Scientist: The target is a plasmid-related protein from Gammaproteobacteria: MVPAGRVIVAADPTMSEWFESRAWIWLHYAVVKLGRGELFEAIGMLSFFREQVLGPMLYRRANLPQRGVRRIELHGIDPDGLLASTLATHDRDSVSMAIRMAVDAYIDLRADALPENIADDVALRAVLAMLKEYSERG
The starting minibinder is: SIEELLEKLLELVKEDLSNAEEVLKILVKLVKKYRDDNDVITIIFKANSGIFKIVKNDSEGIKIFFKYLSKIIDELDPEQEKIFKKII

Computed backbone of the complex, before any changes:
């Protein structure tokens, strides 16, 4: 968790490590809930992921103090609609697509300041493999 | 202490990644054993996050990690899920 009230300096490697240490665990949680048909839980995790990871990364990209998802629309710092693409309806296919969009958004935003040693993205590949498996069971 | 046990388990995984599966099985058992003690549950979640950092660059290790993380998630009550999201 990024401490409240802290000004986030652009391209801080400690922040990138904080995201990388948590993102795949949280995305895996969403995939597990999707696989069990717990669509509300998966949607809730997507909201949490936007607040804890994607929103802060958008603020970092804009070189503004981190505010989660607060005022993203007012600051105009998501011109490509990365956050909106992660919204889902209560539908298995919609949730599956939203999780994939969250993965893609994270990778896009992570490129601004790569964490140290991402080792051929084995965690990314594992999460995508699980997402594909559970999407095909539908 | 539970902290000392978990530190030793993390060292076993650092020494040899093939130990990851047995250590992760132990974590699932500890979650079940201490389900009524959220302070201990929090310590177990921190150890689990530590294992992720050790195995995250190993294809087999990460698959095993997620297999047992699914089992841990299955054991949690709603308050523990909230703790999991905040601590992990």
């Amino acid at each position: 968790m990024v401490p409240a009230g802290r000004v986030i300096v652009a391209a801080d490697p400690t922040m990138s490590e904080w995201f990388e240490s948590r993102a795949w665990i949280w995305l895996h949680y969403a995939v597990v809930k999707l696989g069990r048909g717990e669509l509300f839980e998966a949607i809730g995790m997507l909201s949490f992921f936007r607040e804890q990871v994607l929103g802060p990364m958008l603020y970092r990209r804009a070189n503004l103090p981190q505010r989660g998802v607060r005022r993203i629309e007012l600051h105009g710092i998501d011109p490509d609609g990365l956050l909106a693409s992660t919204l889902a309806t209560h539908d298995r296919d919609s949730v599956s697509m939203a999780i994939r969009m969250a993965v893609d958004a994270y990778i896009d935003l992570r490129a601004d300041a790569l964490p140290e040693n991402i080792a051929d993205d084995v965690a990314l590949r594992a999460v995508l493999a699980m997402l594909k498996e559970y999407s095909e069971r539908g | 202490s539970i902290e000392e046990l978990l530190e030793k388990l993390l060292e076993l995984v650092k020494e040899d990644l093939s130990n990851a599966e047995e250590v992760l099985k132990i974590l699932v058992k500890l979650v079940k054993k201490y389900r009524d003690d959220n302070d201990v549950i929090t310590i177990i979640f921190k150890a689990n996050s530590g294992i992720f950092k050790i195995v995250k660059n190993d294809s087999e290790g990460i698959k095993i990690f997620f297999k047992y993380l699914s089992k841990i998630i299955d054991e949690l009550d709603p308050e523990q899920e909230k703790i999991f999201k905040k601590i992990i």
All structures and binding effects here are computed, not measured.

I'm deciding whether to order the K85L design. Does it bind better or worse than the starting binder?

Colleague: Worse; predicted binding drops. Binder Lys85 lies against target Tyr29, Met45 and Phe48, with a backbone hydrogen bond to Trp26. Leucine keeps only Tyr29 and Met45, so a shorter, branched side chain seems to fit this patch less well.

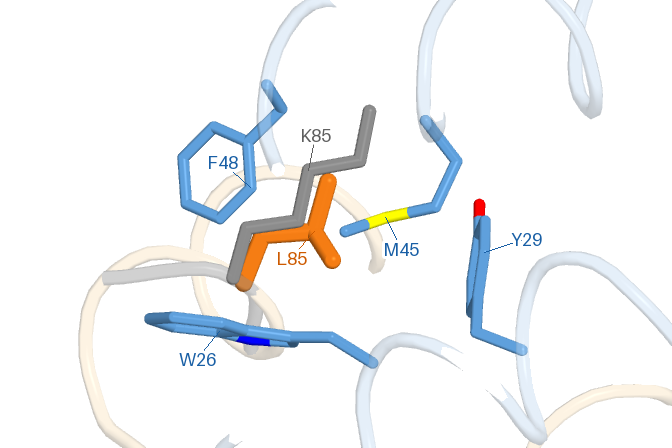
K85L, with the old side chain gray, the new one orange, and target Trp26, Tyr29, Met45 and Phe48 blue. In every panel, a dashed line is a polar contact in that particular model; a bond that most other predictions lack is treated as absent in the text.

Scientist: How would N57I+L69N change the interaction, compared with the parent, our best design so far?

Colleague: It is predicted to weaken it. Binder position 57 touches target Ala119 either way. Asn69 adds a hydrogen bond to target His28, but binder Phe66 loses target Trp24, and binder Lys53 nears the like-charged target Arg22. Those costs may outweigh the new bond.

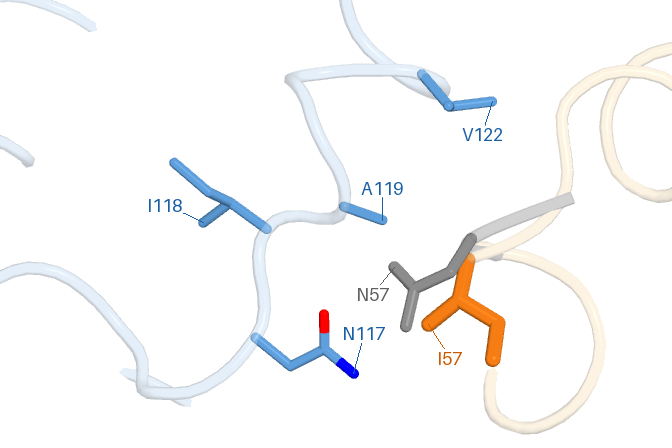
N57I beside target Asn117, Ile118, Ala119 and Val122.

Scientist: Following D74E+E81K, how does the binder compare with the parent?

Colleague: It is predicted to bind better, and becomes the parent. Binder Glu81 bonds with target Tyr29 and Lys33 but sits near the negative Glu41. Lys81 gives up those bonds for a salt bridge to Glu41. At binder position 74, a salt bridge with target Arg36 becomes simple packing. Turning repulsion into attraction at 81 is the likelier benefit, though neither mutation is isolated.

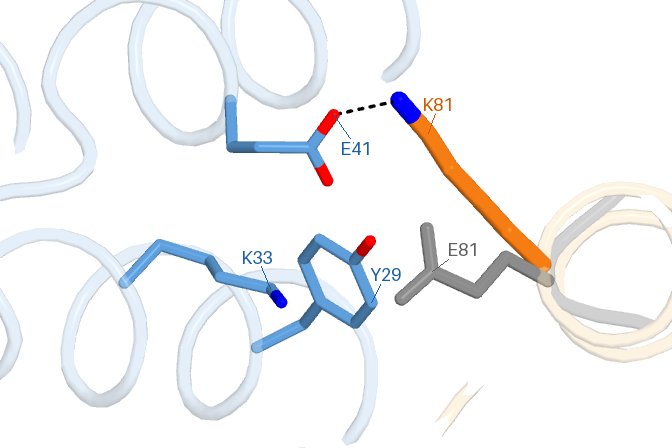
E81K among target Tyr29, Lys33 and Glu41.

Scientist: Should I prioritize F52Y+F66W+L76R?

Colleague: No; predicted binding falls sharply, with no reliable bound structure. In the parent, Phe52 rests on target Ser21, Trp24, Ile25 and Ala123, and Phe66 nestles among target Trp24, His28, Ala126, Val127 and Met130. Binder Leu76 only grazes target Tyr29. An added hydroxyl or a larger ring may not fit those aromatic sites, but the blame can't be divided.

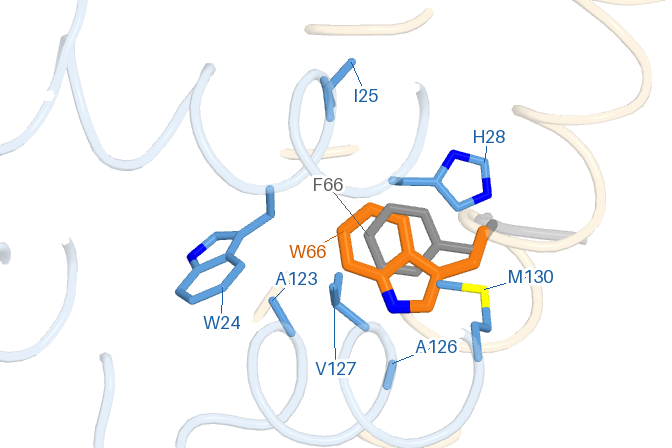
F66W laid onto the parent's pose, near target Trp24, His28, Val127 and Met130.

Scientist: Would S59P+F84Y+K85P bind better or worse?

Colleague: Far worse, by prediction. Binder Pro59 meets target Val122, Tyr84 keeps target Ile25 and Tyr29, and Pro85 keeps target Met45 and Phe48. However, binder Lys81 loses its bridge to target Glu41 and approaches the positive Arg36. Both prolines fall in helices, and the one at 85 may distort the helix carrying Lys81.

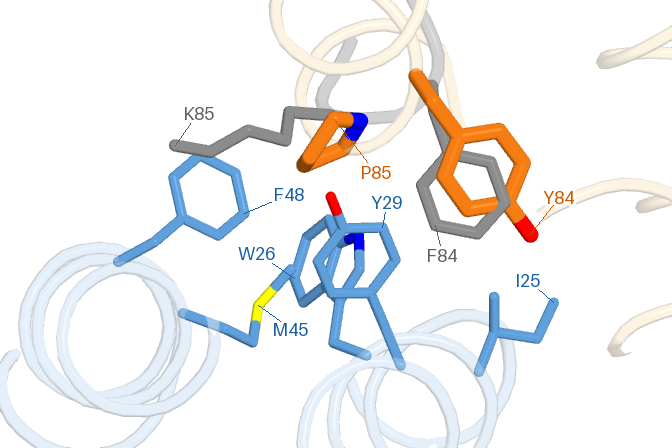
K85P and F84Y with target Ile25, Trp26, Tyr29, Met45 and Phe48.

Scientist: What would I87V do to the interaction?

Colleague: It is expected to strengthen it, and is carried forward. Binder Ile87 only brushes target Arg22 and Trp26, and valine makes no lasting contact. Its neighbor Ile88, though, gains packing against target Ile25. The smaller side chain may let the binder's tail settle closer.

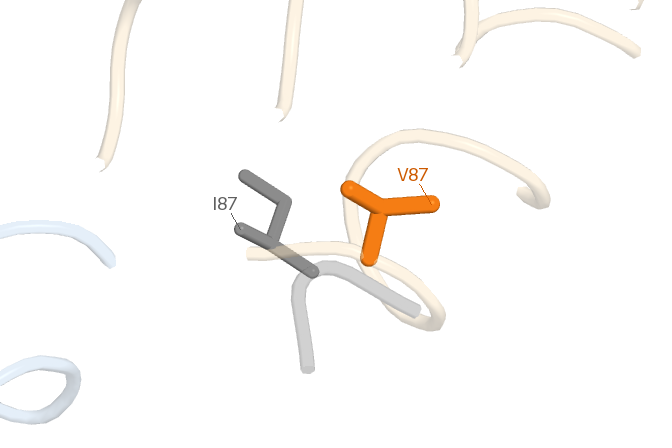
I87V, with no target residue near enough to draw.

Scientist: How does F66Y+K81R+F84L compare with the parent?

Colleague: It is predicted to bind far worse, and can't be placed on the target with confidence. Three contact sites change together: binder Phe66 in its pocket, Lys81 at target Glu41, and Phe84 on target Ile25 and Tyr29. Burying tyrosine's hydroxyl in a mostly nonpolar pocket could be costly, but there are no new contacts to confirm that.

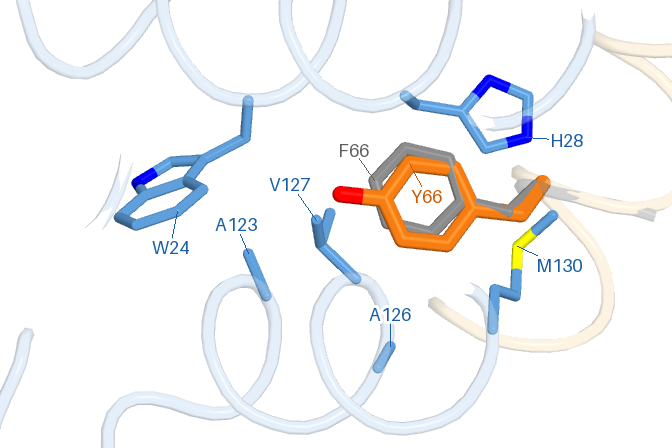
F66Y among target Trp24, His28, Ala126, Val127 and Met130.

Scientist: Does K56R+F84Y+I88M deserve priority?

Colleague: Yes; predicted binding rises, making this the parent. Binder Arg56 keeps lysine's salt bridge to target Glu17 and also reaches Asn117, perhaps thanks to its broad guanidinium group. Tyr84 still covers target Ile25 and Tyr29, while Met88 keeps target Ile25 but loses a backbone hydrogen bond to Arg22. Arginine's extra contact is a plausible cause, though any of the three could contribute.

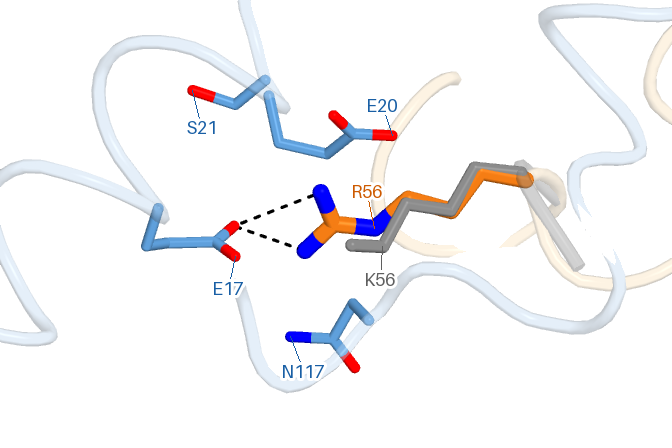
K56R near target Glu17, Glu20, Ser21 and Asn117.

Scientist: If I order I73F+E74F+K85V, should I expect better or worse binding?

Colleague: Worse; computed binding drops steeply. Binder Ile73 fits against target Tyr29 and Val32, whereas phenylalanine trades Val32 for His28. Phe74 and Val85 retain target Arg36 and Phe48, respectively. Meanwhile, binder Tyr84 loses target Tyr29, and binder Lys81 nears the positive target Lys33. The added bulk may displace the binder's last helix.

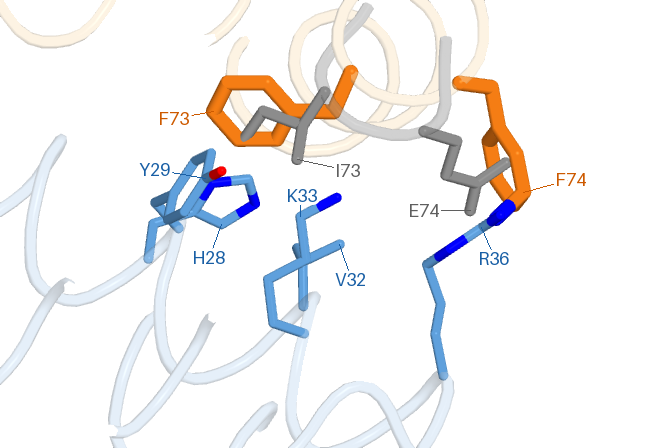
I73F and E74F with target His28, Tyr29, Val32, Lys33 and Arg36.

Scientist: How would R56K+D58F+F66H affect the interaction?

Colleague: It would weaken it greatly, according to the prediction. Binder His66 keeps target His28 and Met130 but loses Trp24, Ala126, Val127 and the backbone hydrogen bond to His28. A smaller, polar ring probably fills the pocket poorly. Binder Lys56 also gives up target Asn117, and Phe58, like the aspartate it replaces, hardly reaches target Val122.

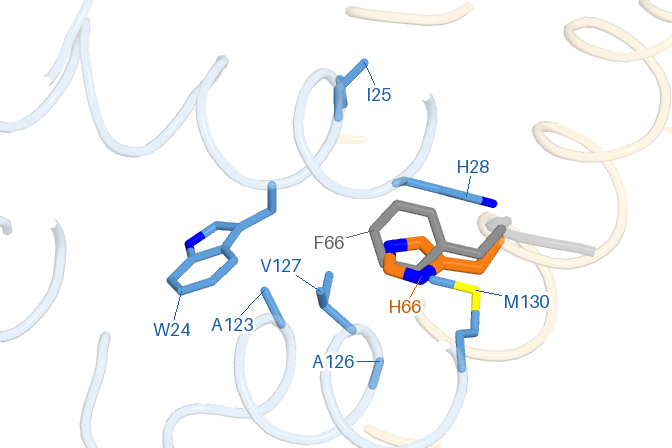
F66H among target Trp24, His28, Ala126, Val127 and Met130.

Scientist: After S59A+K86E, how does binding compare?

Colleague: It is predicted to be comparable, so the parent stays. Binder position 59 skims target Val122 with either side chain, and 86 has no steady target contact with either charge. Both seem too peripheral for these swaps to matter.

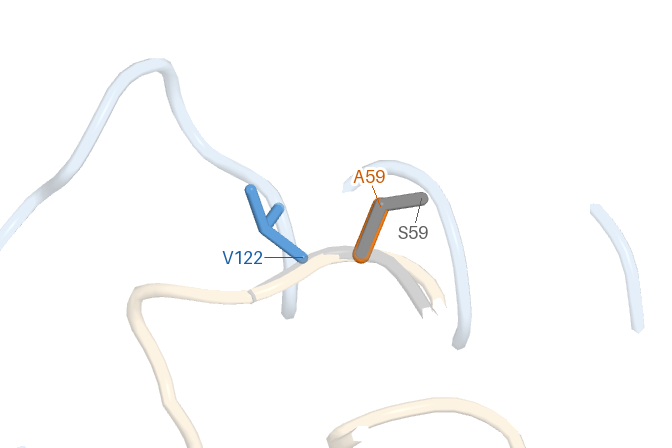
S59A beside target Val122.

Scientist: Should F52L+K81L be a priority?

Colleague: No; expected binding falls. Binder Leu52 keeps target Ile25 but loses Ser21, Trp24 and Ala123, suggesting that it can't span the surface a flat ring covers. Leu81 rests on target Tyr29 but has no charge to pair with Glu41. Either loss could account for the result.

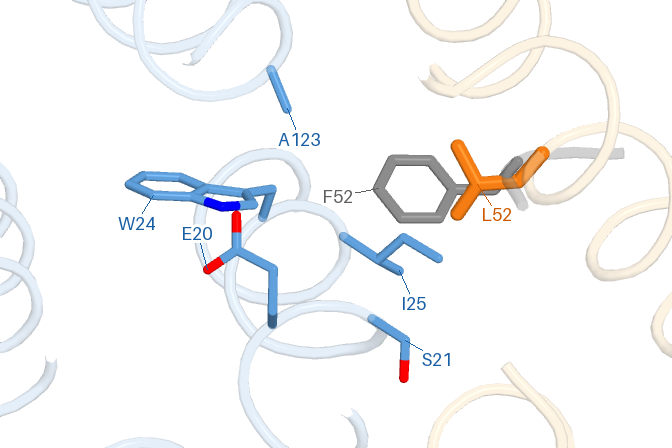
F52L near target Ser21, Trp24, Ile25 and Ala123.

Scientist: Is L69M+Y84F better or worse than the parent?

Colleague: Neither; it is predicted to be about the same, and isn't kept. Binder Met69 lies against target His28 as leucine does, and Phe84 keeps target Ile25 and Tyr29. The hydroxyl at 84 therefore seems to add little, which hints that F84Y isn't the main source of the gain from K56R+F84Y+I88M.

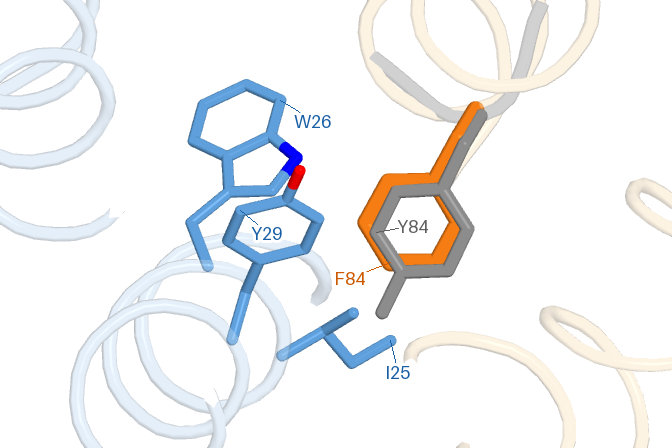
Y84F with target Ile25, Trp26 and Tyr29.

Scientist: How would K53R+I73R change the interaction?

Colleague: It is predicted to weaken it severely, leaving no dependable bound arrangement. In the parent, Lys53 only brushes target Ser21, while Ile73 sits on target Tyr29 and Val32. Arginine at 73 would bring a long, positive side chain to a nonpolar spot near target Lys33. That makes it the likelier cause, though only by inference.

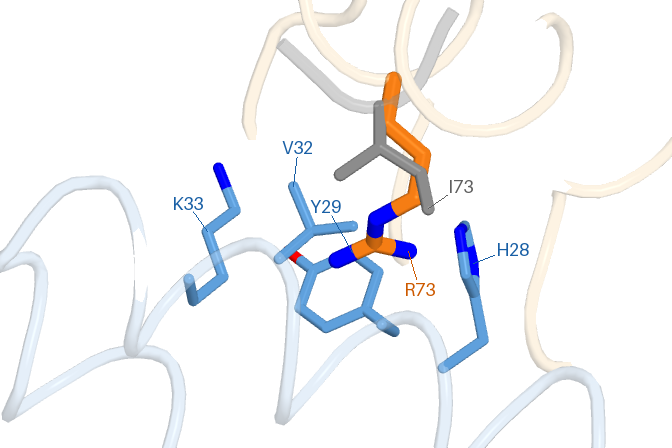
I73R laid onto the parent's pose, near target His28, Tyr29, Val32 and Lys33.

Scientist: With L76M+Y84L, how does the binder compare?

Colleague: It binds comparably in the prediction, so the parent stands. Binder position 76 stays at the fringe of target Tyr29. Leu84 gives up the ring's packing on target Ile25 and Tyr29 for glancing contacts. Binder Leu69 gains target Ile25 and binder Lys85 gains target Met45, which may compensate.

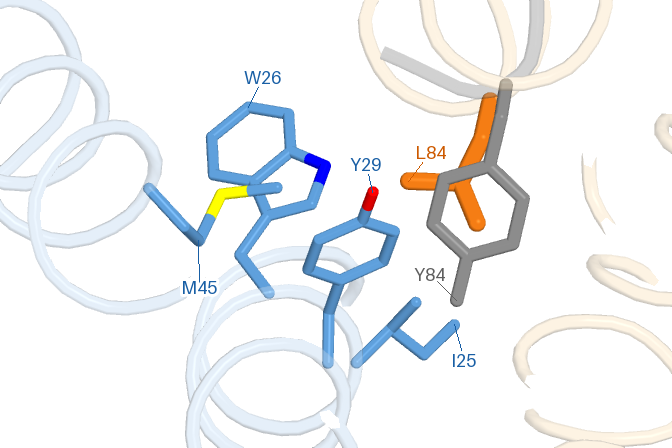
Y84L with target Ile25, Trp26, Tyr29 and Met45.

Scientist: Should I prioritize F66M+I73L when choosing what to make?

Colleague: No; predicted binding falls a long way. Binder Met66 holds only target His28, losing Trp24, Ala126, Val127 and Met130, whereas Leu73 preserves target Tyr29 and Val32. Binder Glu74 also loses target Arg36. The contacts point mainly to position 66, where a flexible hydrophobic chain seems a poor substitute for the ring.

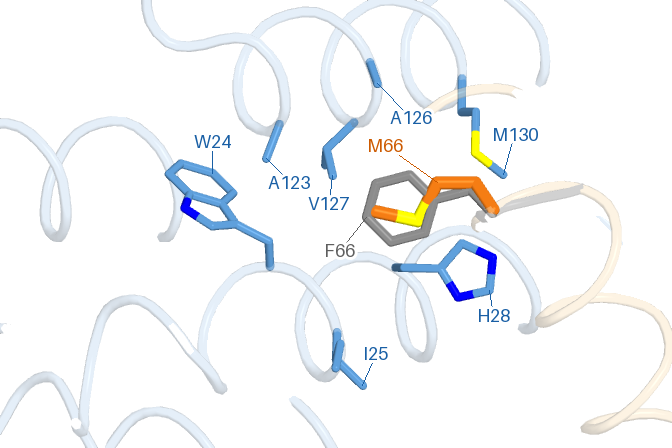
F66M among target Trp24, His28, Ala126, Val127 and Met130.

Scientist: Which design is best overall?

Colleague: The one carrying K56R+D74E+E81K+F84Y+I87V+I88M. It is predicted to bind far better than the start, with a confidently modelled interface: SIEELLEKLLELVKEDLSNAEEVLKILVKLVKKYRDDNDVITIIFKANSGIFKIVRNDSEGIKIFFKYLSKIIEELDPEQKKIYKKVM

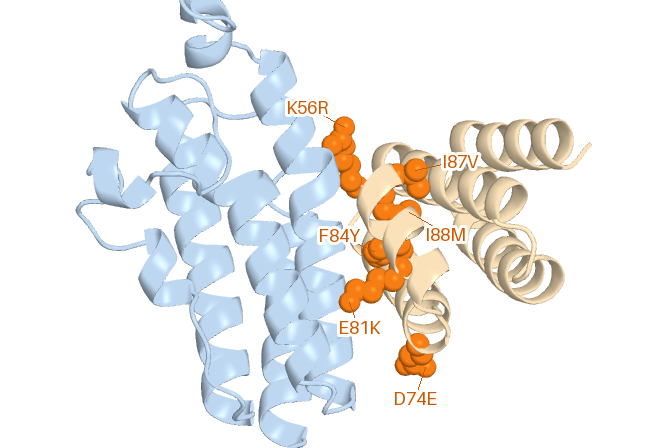
The final complex, with the target pale blue, the binder pale orange, and side chains that differ from the start as orange spheres.

Scientist: What does this target want from a binder?

Colleague: The predictions favor a closely fitted nonpolar core. That means phenylalanine at binder position 66, among target Trp24, His28, Ala126, Val127 and Met130; phenylalanine at 52, across target Trp24 and Ile25; and isoleucine at 73, on target Tyr29 and Val32. Every design replacing one of these fares worse, though always alongside other mutations.

Around that core, they favor positive side chains facing the target's acids: Lys81 at target Glu41, and Arg56 at target Glu17. Lysine also suits binder position 85, apparently for its reach to target Phe48, and valine at 87 seems to help the tail pack on target Ile25. Binder position 84 is more forgiving, accepting tyrosine, phenylalanine and, in one setting, leucine.

They argue against resizing the core side chains or making them polar, removing the positive charge at 81, and putting proline in the helices that meet the target.